The binder covers a stretch of the transcription termination/antitermination protein NusG from Verrucomicrobiota where strands, loops and a helix form a largely hydrophobic surface bordered by charged residues. It is a 65-residue minibinder that meets this surface mainly with its second and third helices.

The target sequence: MELSDKPAWYVIHTRPKCEHVAAGLMLALGGVETYCPRIKFQRSTKRGKVWFIEALFPSYFFARFTPAQSIRAVKHSQNVIRIVDFGGRLTPVPDRVIELIRSEMDGQVVKEIHAGLKVGDTVELTEGPMRGLKGIVNSIHSGDERVKVLMEFLGRESLVEVKASQILTEHTPRQALNEGRT

The starting binder sequence: MSKKEKAKKILESAEKLKGPFSPFSEMMKNSLEAREDPDSESFDEYLKIMGRFLKVLRDLDKEEQ

The predicted pose of the binder on its target:
């Protein structure tokens, strides 16, 4: 089969845990653009919860190149197992799919994955007659869209049903831009 | 629905991807298997991300059919 002479995105299969390093090394080849979206999340370990950074798609990242010009350099790049194909034919990734992934990443280099609402979380209402009051999530339903919050007001407890969009949690995401004091 | 059932439904839907979208079936399978921690609160959020991503991929795939 003849190799394409047009630039396109392709999926690169890498050794596990090597996605980011492999993408950086491949970018240095010249004539290749790379994209390795990563997430930051917690895992439970016997020493407690620990933060990890991993590729959004473990063992995969994306590279934009012209196969007729760069395929050998890409294939032989360090930590690369293969360029993903379909029946031996390279399968370009549509640009719209890359844009979708960037949108899910909110344009960030590393996106933090936070636990969603869970029963027992402390929350603050952002709308309605009880705006500004804090409560504890009592139940979650309707696909995490509706939340019953146990609130104490004037010494009395009540359950208030609200939309998840009408509350704030202490798990509010923090931007990495404030890293270091600048 | 359990986290395992949610992951299974995502994978079943991803297996229907065709043409330029078919590489994502393998990618999503490997991604979900690599994050096998049913007790992890972050896994639920990951499943939501994968579900949204898959829905858009399926819509794009249908447009090209």
């Amino acid at each position: 089969m003849e190799l394409s002479d047009k630039p396109a995105w392709y999926v690169i299969h890498t050794r596990p845990k090597c996605e980011h390093v492999a993408a950086g090394l491949m970018l240095a080849l010249g004539g290749v653009e790379t994209y390795c979206p990563r997430i930051k999340f917690q895992r439970s370990t016997k020493r407690g919860k620990v933060w990890f950074i991993e590729a959004l798609f473990p063992s995969y990242f994306f590279a934009r190149f012209t196969p007729a010009q760069s395929i050998r350099a890409v294939k032989h790049s360090q930590n690369v197992i293969r360029i993903v194909d379909f029946g031996g034919r390279l399968t370009p990734v549509p640009d719209r799919v890359i844009e979708l992934i960037r949108s899910e990443m909110d344009g960030q280099v590393v996106k933090e994955i936070h636990a969603g609402l869970k029963v027992g979380d402390t929350v603050e209402l952002t709308e309605g007659p009880m705006r500004g009051l804090k409560g504890i999530v009592n139940s979650i339903h309707s696909g995490d869209e509706r939340v019953k919050v146990l609130m104490e007001f004037l010494g009395r407890e009540s359950l208030v049903e609200v939309k998840a969009s009408q509350i704030l949690t202490e798990h509010t995401p923090r931007q990495a831009l404030n890293e270091g004091r600048t | 629905m359990s986290k395992k059932e949610k992951a299974k439904k995502i994978l079943e839907s991803a297996e229907k991807l065709k043409g330029p979208f078919s590489p994502f079936s393998e990618m999503m399978k490997n991604s979900l298997e690599a994050r096998e921690d049913p007790d992890s609160e972050s896994f639920d959020e990951y499943l939501k991300i994968m579900g949204r991503f898959l829905k858009v991929l399926r819509d794009l795939d249908k447009e090209e059919q």

Every structure and every effect on binding here is computed, presumably a fair guess but never a measurement. Mutations are always made in the binder, starting from the running best.

Does the phenylalanine 53 to glutamate variant bind the target more tightly than the starting design?

Prediction: No; binding is weaker. Phe53, on the binder's third helix, lies against the target's Phe57, Val97, Leu100 and Ile101. Glutamate gives these up and touches only the target's Glu104. A charge probably suits this oily patch poorly, and the mutation is dropped.

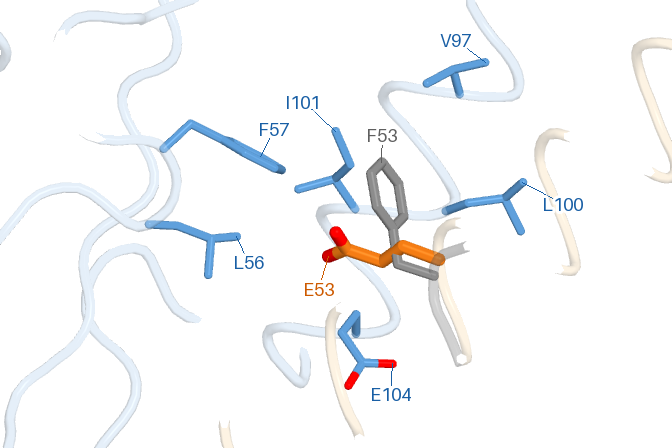
Phenylalanine 53 to glutamate, old side chain gray and new orange, with target residues including Phe57, Leu100 and Glu104 in blue. Each close-up shows one of several predicted models, with close polar atoms joined by dashes; the text counts only contacts that most of the models share.

Do glutamate 41 to aspartate and phenylalanine 53 to leucine together sacrifice binding strength?

Prediction: No, strength is preserved. The shorter aspartate loses salt bridges to the target's Lys49 and Lys118, while leucine still reaches the target's Phe57, Leu100 and Ile101. Neither the bridges nor the ring seems essential. With no gain, the starting design stays.

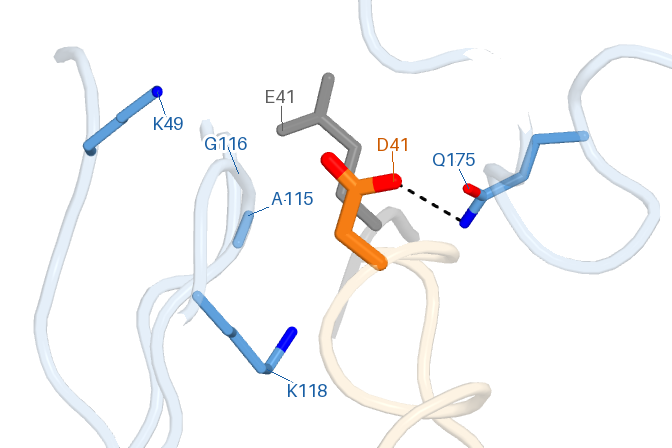
Glutamate 41 to aspartate, near the target's Lys49, Ala115 and Lys118.

Is the variant with asparagine 30 to methionine and serine 31 to tyrosine worse at binding than the running best?

Prediction: Yes, far worse. Originally, the asparagine hydrogen-bonds to the target's Tyr60 and the serine rests on the target's Phe57. Larger side chains may crowd this spot, but the variant cannot be placed reliably. It is discarded.

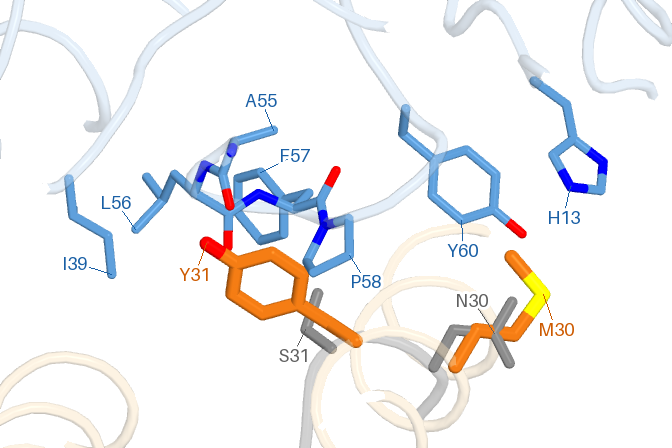
Asparagine 30 to methionine and serine 31 to tyrosine, overlaid on the earlier pose by the target's Phe57 and Tyr60.

Do methionine 27 to arginine, glutamate 41 to methionine and glutamate 63 to glutamine weaken the interaction?

Prediction: Yes, greatly, and none is kept. No dependable pose emerges. The binder's Met27 normally nestles among the target's Val11, Phe57, Tyr60 and Phe62, where a charge is plausibly costly, but both replaced glutamates form salt bridges, so the blame cannot be assigned.

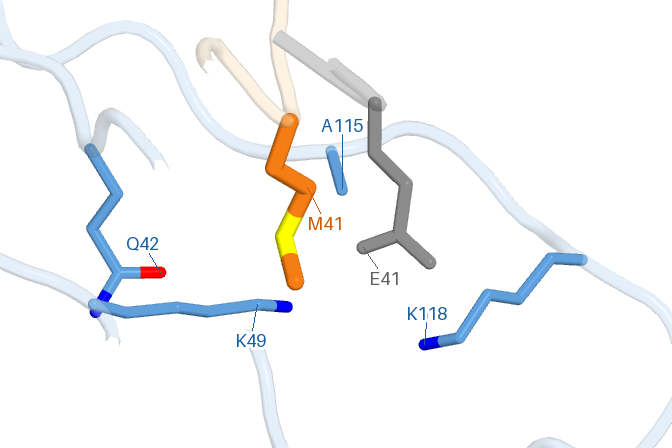
Glutamate 41 to methionine, overlaid on the earlier pose near the target's Lys49 and Lys118.

Is binding worse or better with glutamate 26 to phenylalanine and methionine 27 to phenylalanine?

Prediction: Far worse, so both are dropped. Binder position 26 loses its hydrogen bond to the target's Tyr60 and its salt bridge to Arg82. The ring at 27 keeps methionine's partners, yet nearby packing is lost. Missing polar bonds, rigid bulk or both could be responsible.

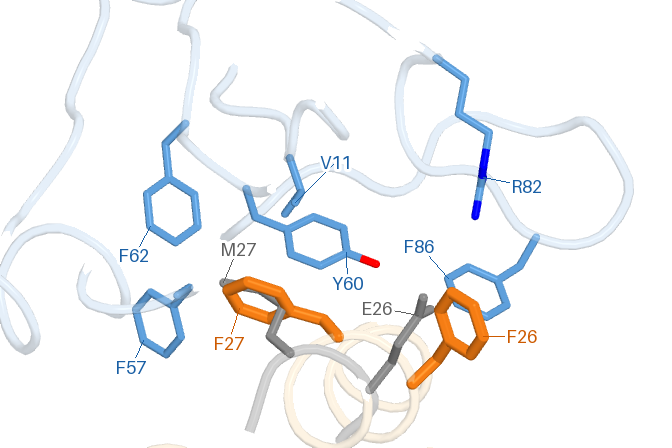
Glutamate 26 and methionine 27 each to phenylalanine, with the target's Tyr60, Phe62 and Arg82.

Does the variant with phenylalanine 21 to proline and valine 56 to aspartate bind more tightly than the running best?

Prediction: No; binding is weaker. Proline gives up the ring's contacts with the target's Pro94 and Val97. Aspartate still touches the target's Leu100 but brings negative charge near its Glu104. Either could hurt, and neither is kept.

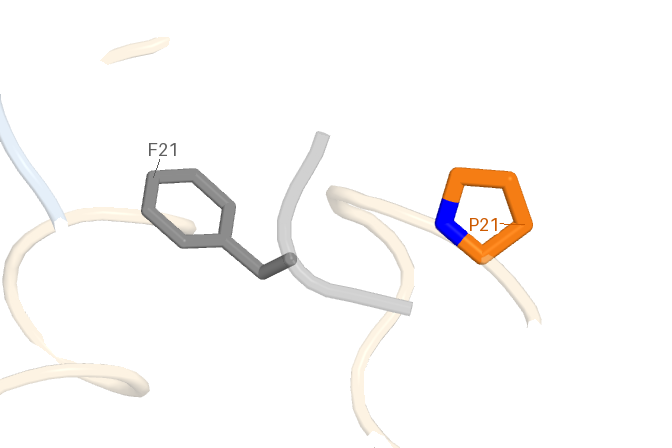
Phenylalanine 21 to proline, with the old binder overlaid on the new pose.

Do glutamate 26 to aspartate, methionine 28 to isoleucine and isoleucine 49 to glutamate sacrifice binding strength?

Prediction: Yes, a great deal, and all are discarded. The new pose is too uncertain to interpret. Aspartate may fall short of the target's Tyr60 and Arg82, and glutamate replaces a hydrophobic contact with its Ile113. The original methionine only grazes the target's Phe57.

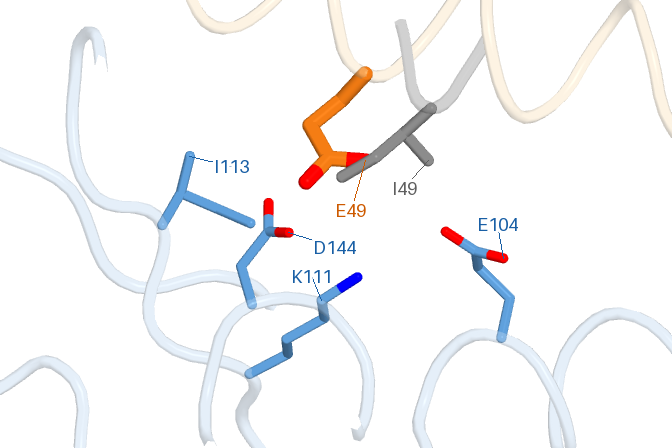
Isoleucine 49 to glutamate, near the target's Glu104, Lys111 and Ile113.

Is the leucine 60 to tryptophan variant worse at binding than the running best?

Prediction: No, it is better. Leucine scarcely reaches the target's Arg96 and Val97, whereas tryptophan lies against both and against Leu100. The broad ring probably covers surface on the target's helix that leucine leaves open. This variant becomes the running best.

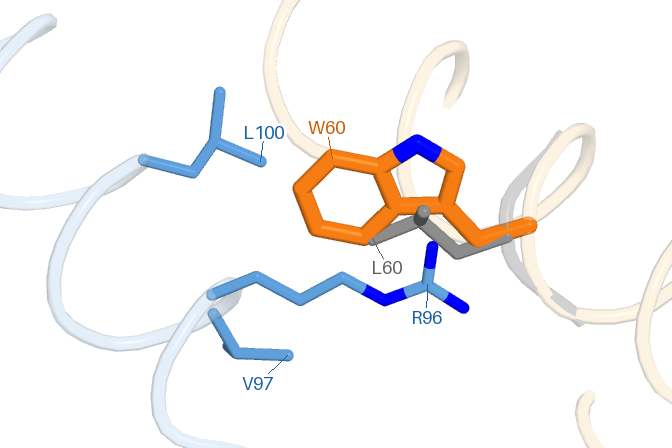
Leucine 60 to tryptophan, beside the target's Arg96, Val97 and Leu100.

Do proline 20 to valine, tyrosine 46 to arginine and phenylalanine 53 to methionine weaken the interaction?

Prediction: Yes, they weaken it. Arginine gains a salt bridge to the target's Glu54 but loses tyrosine's contact with Ile39. Valine meets the target's Thr91 instead of Pro94, and methionine misses its Val97. The binder shifts and sheds second-helix packing, perhaps outweighing the new bridge. The running best stands.

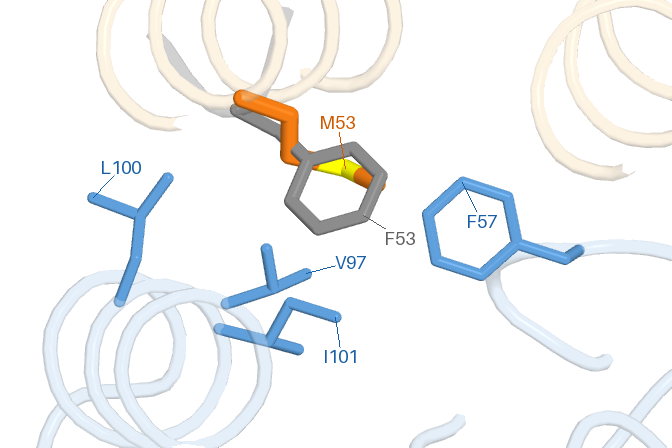
Phenylalanine 53 to methionine, with the old binder overlaid on the new pose, near the target's Phe57 and Val97.

Is binding worse or better with phenylalanine 24 to leucine and aspartate 39 to glutamate?

Prediction: Better, and both carry forward. Leucine keeps the target's Val93 and Val97 but loses Phe62, and binder position 39 has no stable contact either way. The binder's Glu26 newly touches the target's Val84, but the contacts do not clearly explain the gain.

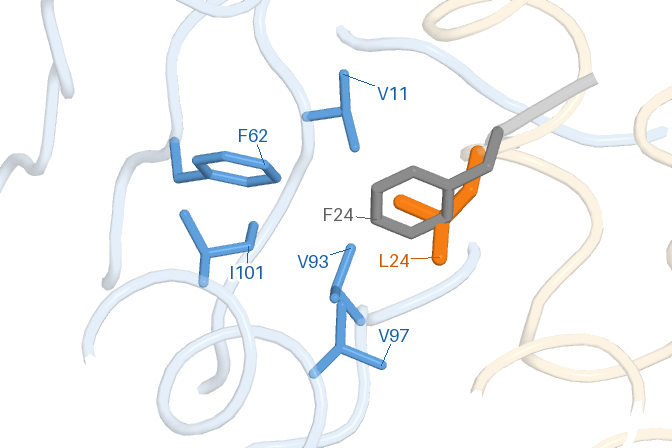
Phenylalanine 24 to leucine, among the target's Phe62, Val93 and Val97.

Does the variant with phenylalanine 21 to tyrosine and serine 42 to threonine bind more tightly than the running best?

Prediction: Yes, it binds more tightly. Tyrosine preserves the ring's contacts with the target's Pro94 and Val97 and adds a hydrogen bond to Arg96. Threonine retains the target's Phe41 and also reaches His114. Either small addition may help, and both are kept.

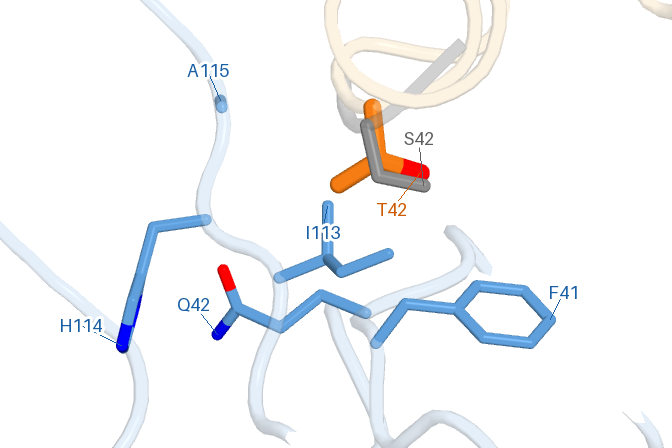
Serine 42 to threonine, beside the target's Phe41 and His114.

Does phenylalanine 53 to leucine, on its own, sacrifice binding strength?

Prediction: No, strength is preserved. Leucine holds the target's Phe57, Leu100 and Ile101, trading Val97 for Glu104. Set beside the glutamate variant, this suggests that hydrophobic packing matters more here than aromaticity. The running best keeps phenylalanine.

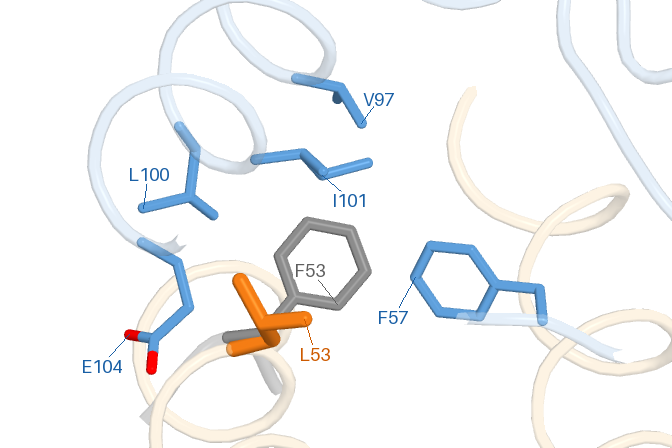
Phenylalanine 53 to leucine, among the target's Phe57, Leu100 and Ile101.

Is the glutamate 45 to methionine variant worse at binding than the running best?

Prediction: Yes, it is worse. Glutamate lies along the target's loop at Ala115 and Gly116, while methionine only brushes the target. The salt bridge from the binder's Lys48 to the target's Asp144 also disappears. Hydrophobicity seems unhelpful without a snug fit, and glutamate stays.

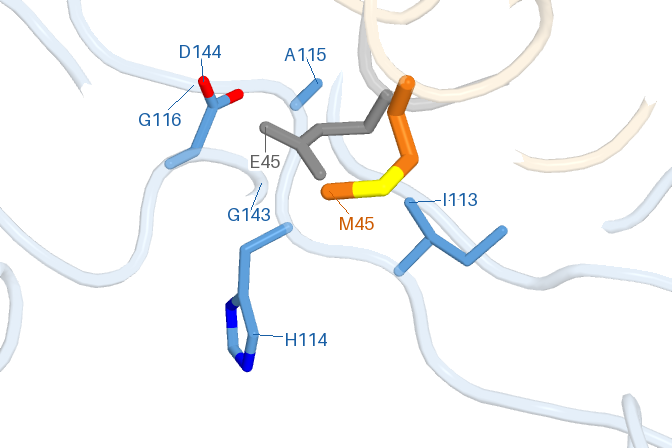
Glutamate 45 to methionine, near the target's Ala115, Gly116 and Asp144.

Do proline 20 to leucine, proline 23 to alanine and arginine 35 to histidine weaken the interaction?

Prediction: Yes, severely, leaving no trustworthy pose. In the running best, the prolines touch the target's Pro94 and Thr91, and the arginine pairs with its Glu54. Losing proline's rigidity or arginine's reach might matter, but the effects cannot be separated. None is kept.

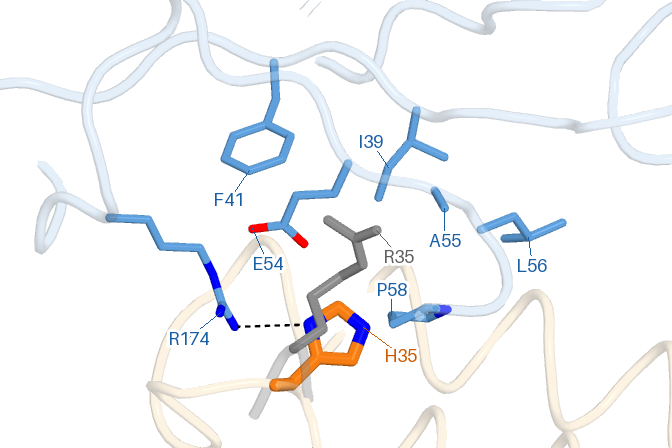
Arginine 35 to histidine, overlaid on the earlier pose near the target's Glu54 and Pro58.

Is binding worse or better with arginine 35 to methionine, phenylalanine 53 to leucine and tryptophan 60 to phenylalanine?

Prediction: Neither; essentially unchanged. Methionine loses the salt bridge but lies against the target's Phe41, Glu54 and Pro58. Leucine again occupies the hydrophobic patch, and phenylalanine keeps the target's Arg96 and Leu100. A salt bridge from the binder's Glu63 to that arginine may offset losses. The running best stands.

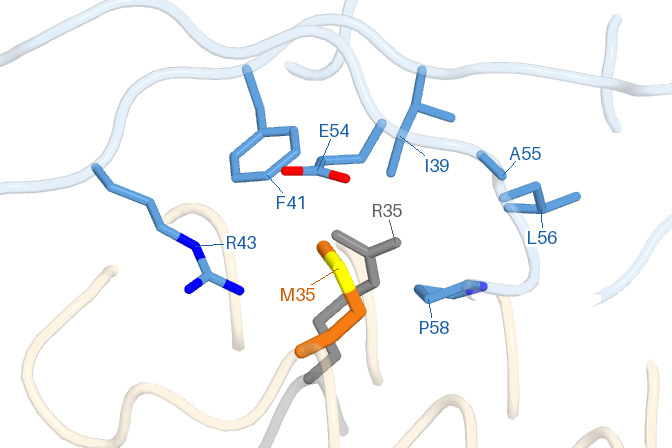
Arginine 35 to methionine, beside the target's Phe41, Glu54 and Pro58.

Does the variant with serine 22 to glycine, asparagine 30 to aspartate and proline 38 to leucine bind more tightly than the running best?

Prediction: Yes, it binds more tightly. Glycine largely lets go of the target's Phe86, aspartate preserves the hydrogen bond to its Tyr60, and leucine newly reaches its Phe41. The binder's Asp37 and Glu39 gain hydrogen bonds with the target's Arg43 and Ser44. A better seated loop may explain the gain, though no mutation is isolated. All carry forward.

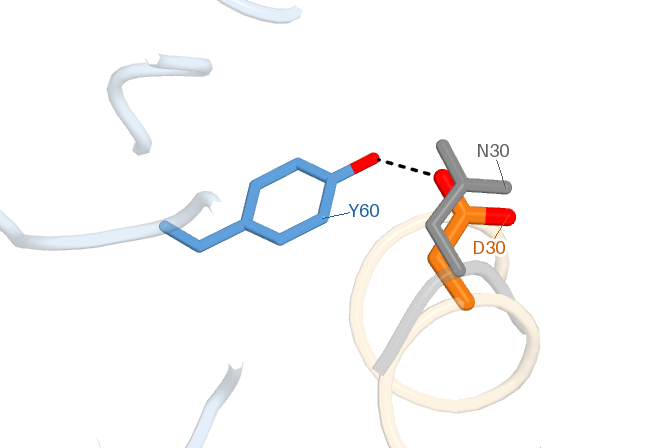
Asparagine 30 to aspartate, beside the target's Tyr60.

Do serine 2 to threonine, lysine 6 to glutamate and serine 40 to proline sacrifice binding strength?

Prediction: No, strength is preserved, probably because none of these positions stably touches the target before or after. They are not adopted.

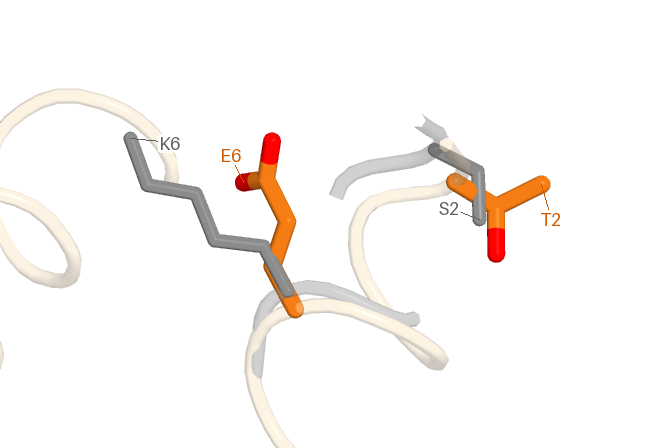
Serine 2 to threonine and lysine 6 to glutamate, with no target residue close enough to draw.

The best design overall thus carries Tyr21, Gly22, Leu24, Asp30, Leu38, Glu39, Thr42 and Trp60, and is predicted to bind far better than the start.

Its sequence: MSKKEKAKKILESAEKLKGPYGPLSEMMKDSLEAREDLESETFDEYLKIMGRFLKVLRDWDKEEQ

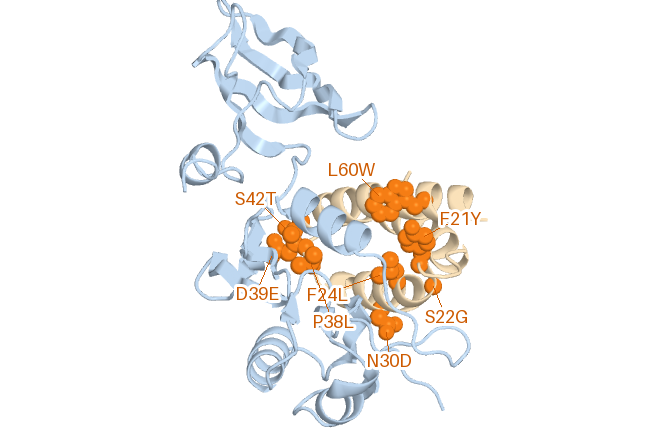
The final complex, target pale blue and binder pale orange, with side chains that differ from the start as orange spheres.

What, then, does this target want? The predictions favor a hydrophobic center: binder Leu24 and Met27 against the target's valines and aromatic rings, and phenylalanine or leucine at binder position 53. Along the target's helix they favor rings at binder positions 21 and 60, with tryptophan 60 the only gain traced to a single mutation.

Around that center, the favored binder has Glu26 and aspartate or asparagine at 30 to hydrogen-bond with the target's Tyr60, and Leu38 to reach the target's Phe41. It also retains its own Pro20, Pro23, small Ser31, Glu45 and Ile49, while the salt bridges from positions 35 and 41 appear replaceable.

The predictions argue against glutamate at binder position 53 and methionine at 45. Less certainly, because the mutations come in groups, they disfavor charge at 27, 49 or 56, added bulk at 26, 27, 30 or 31, and losing the ring at 21.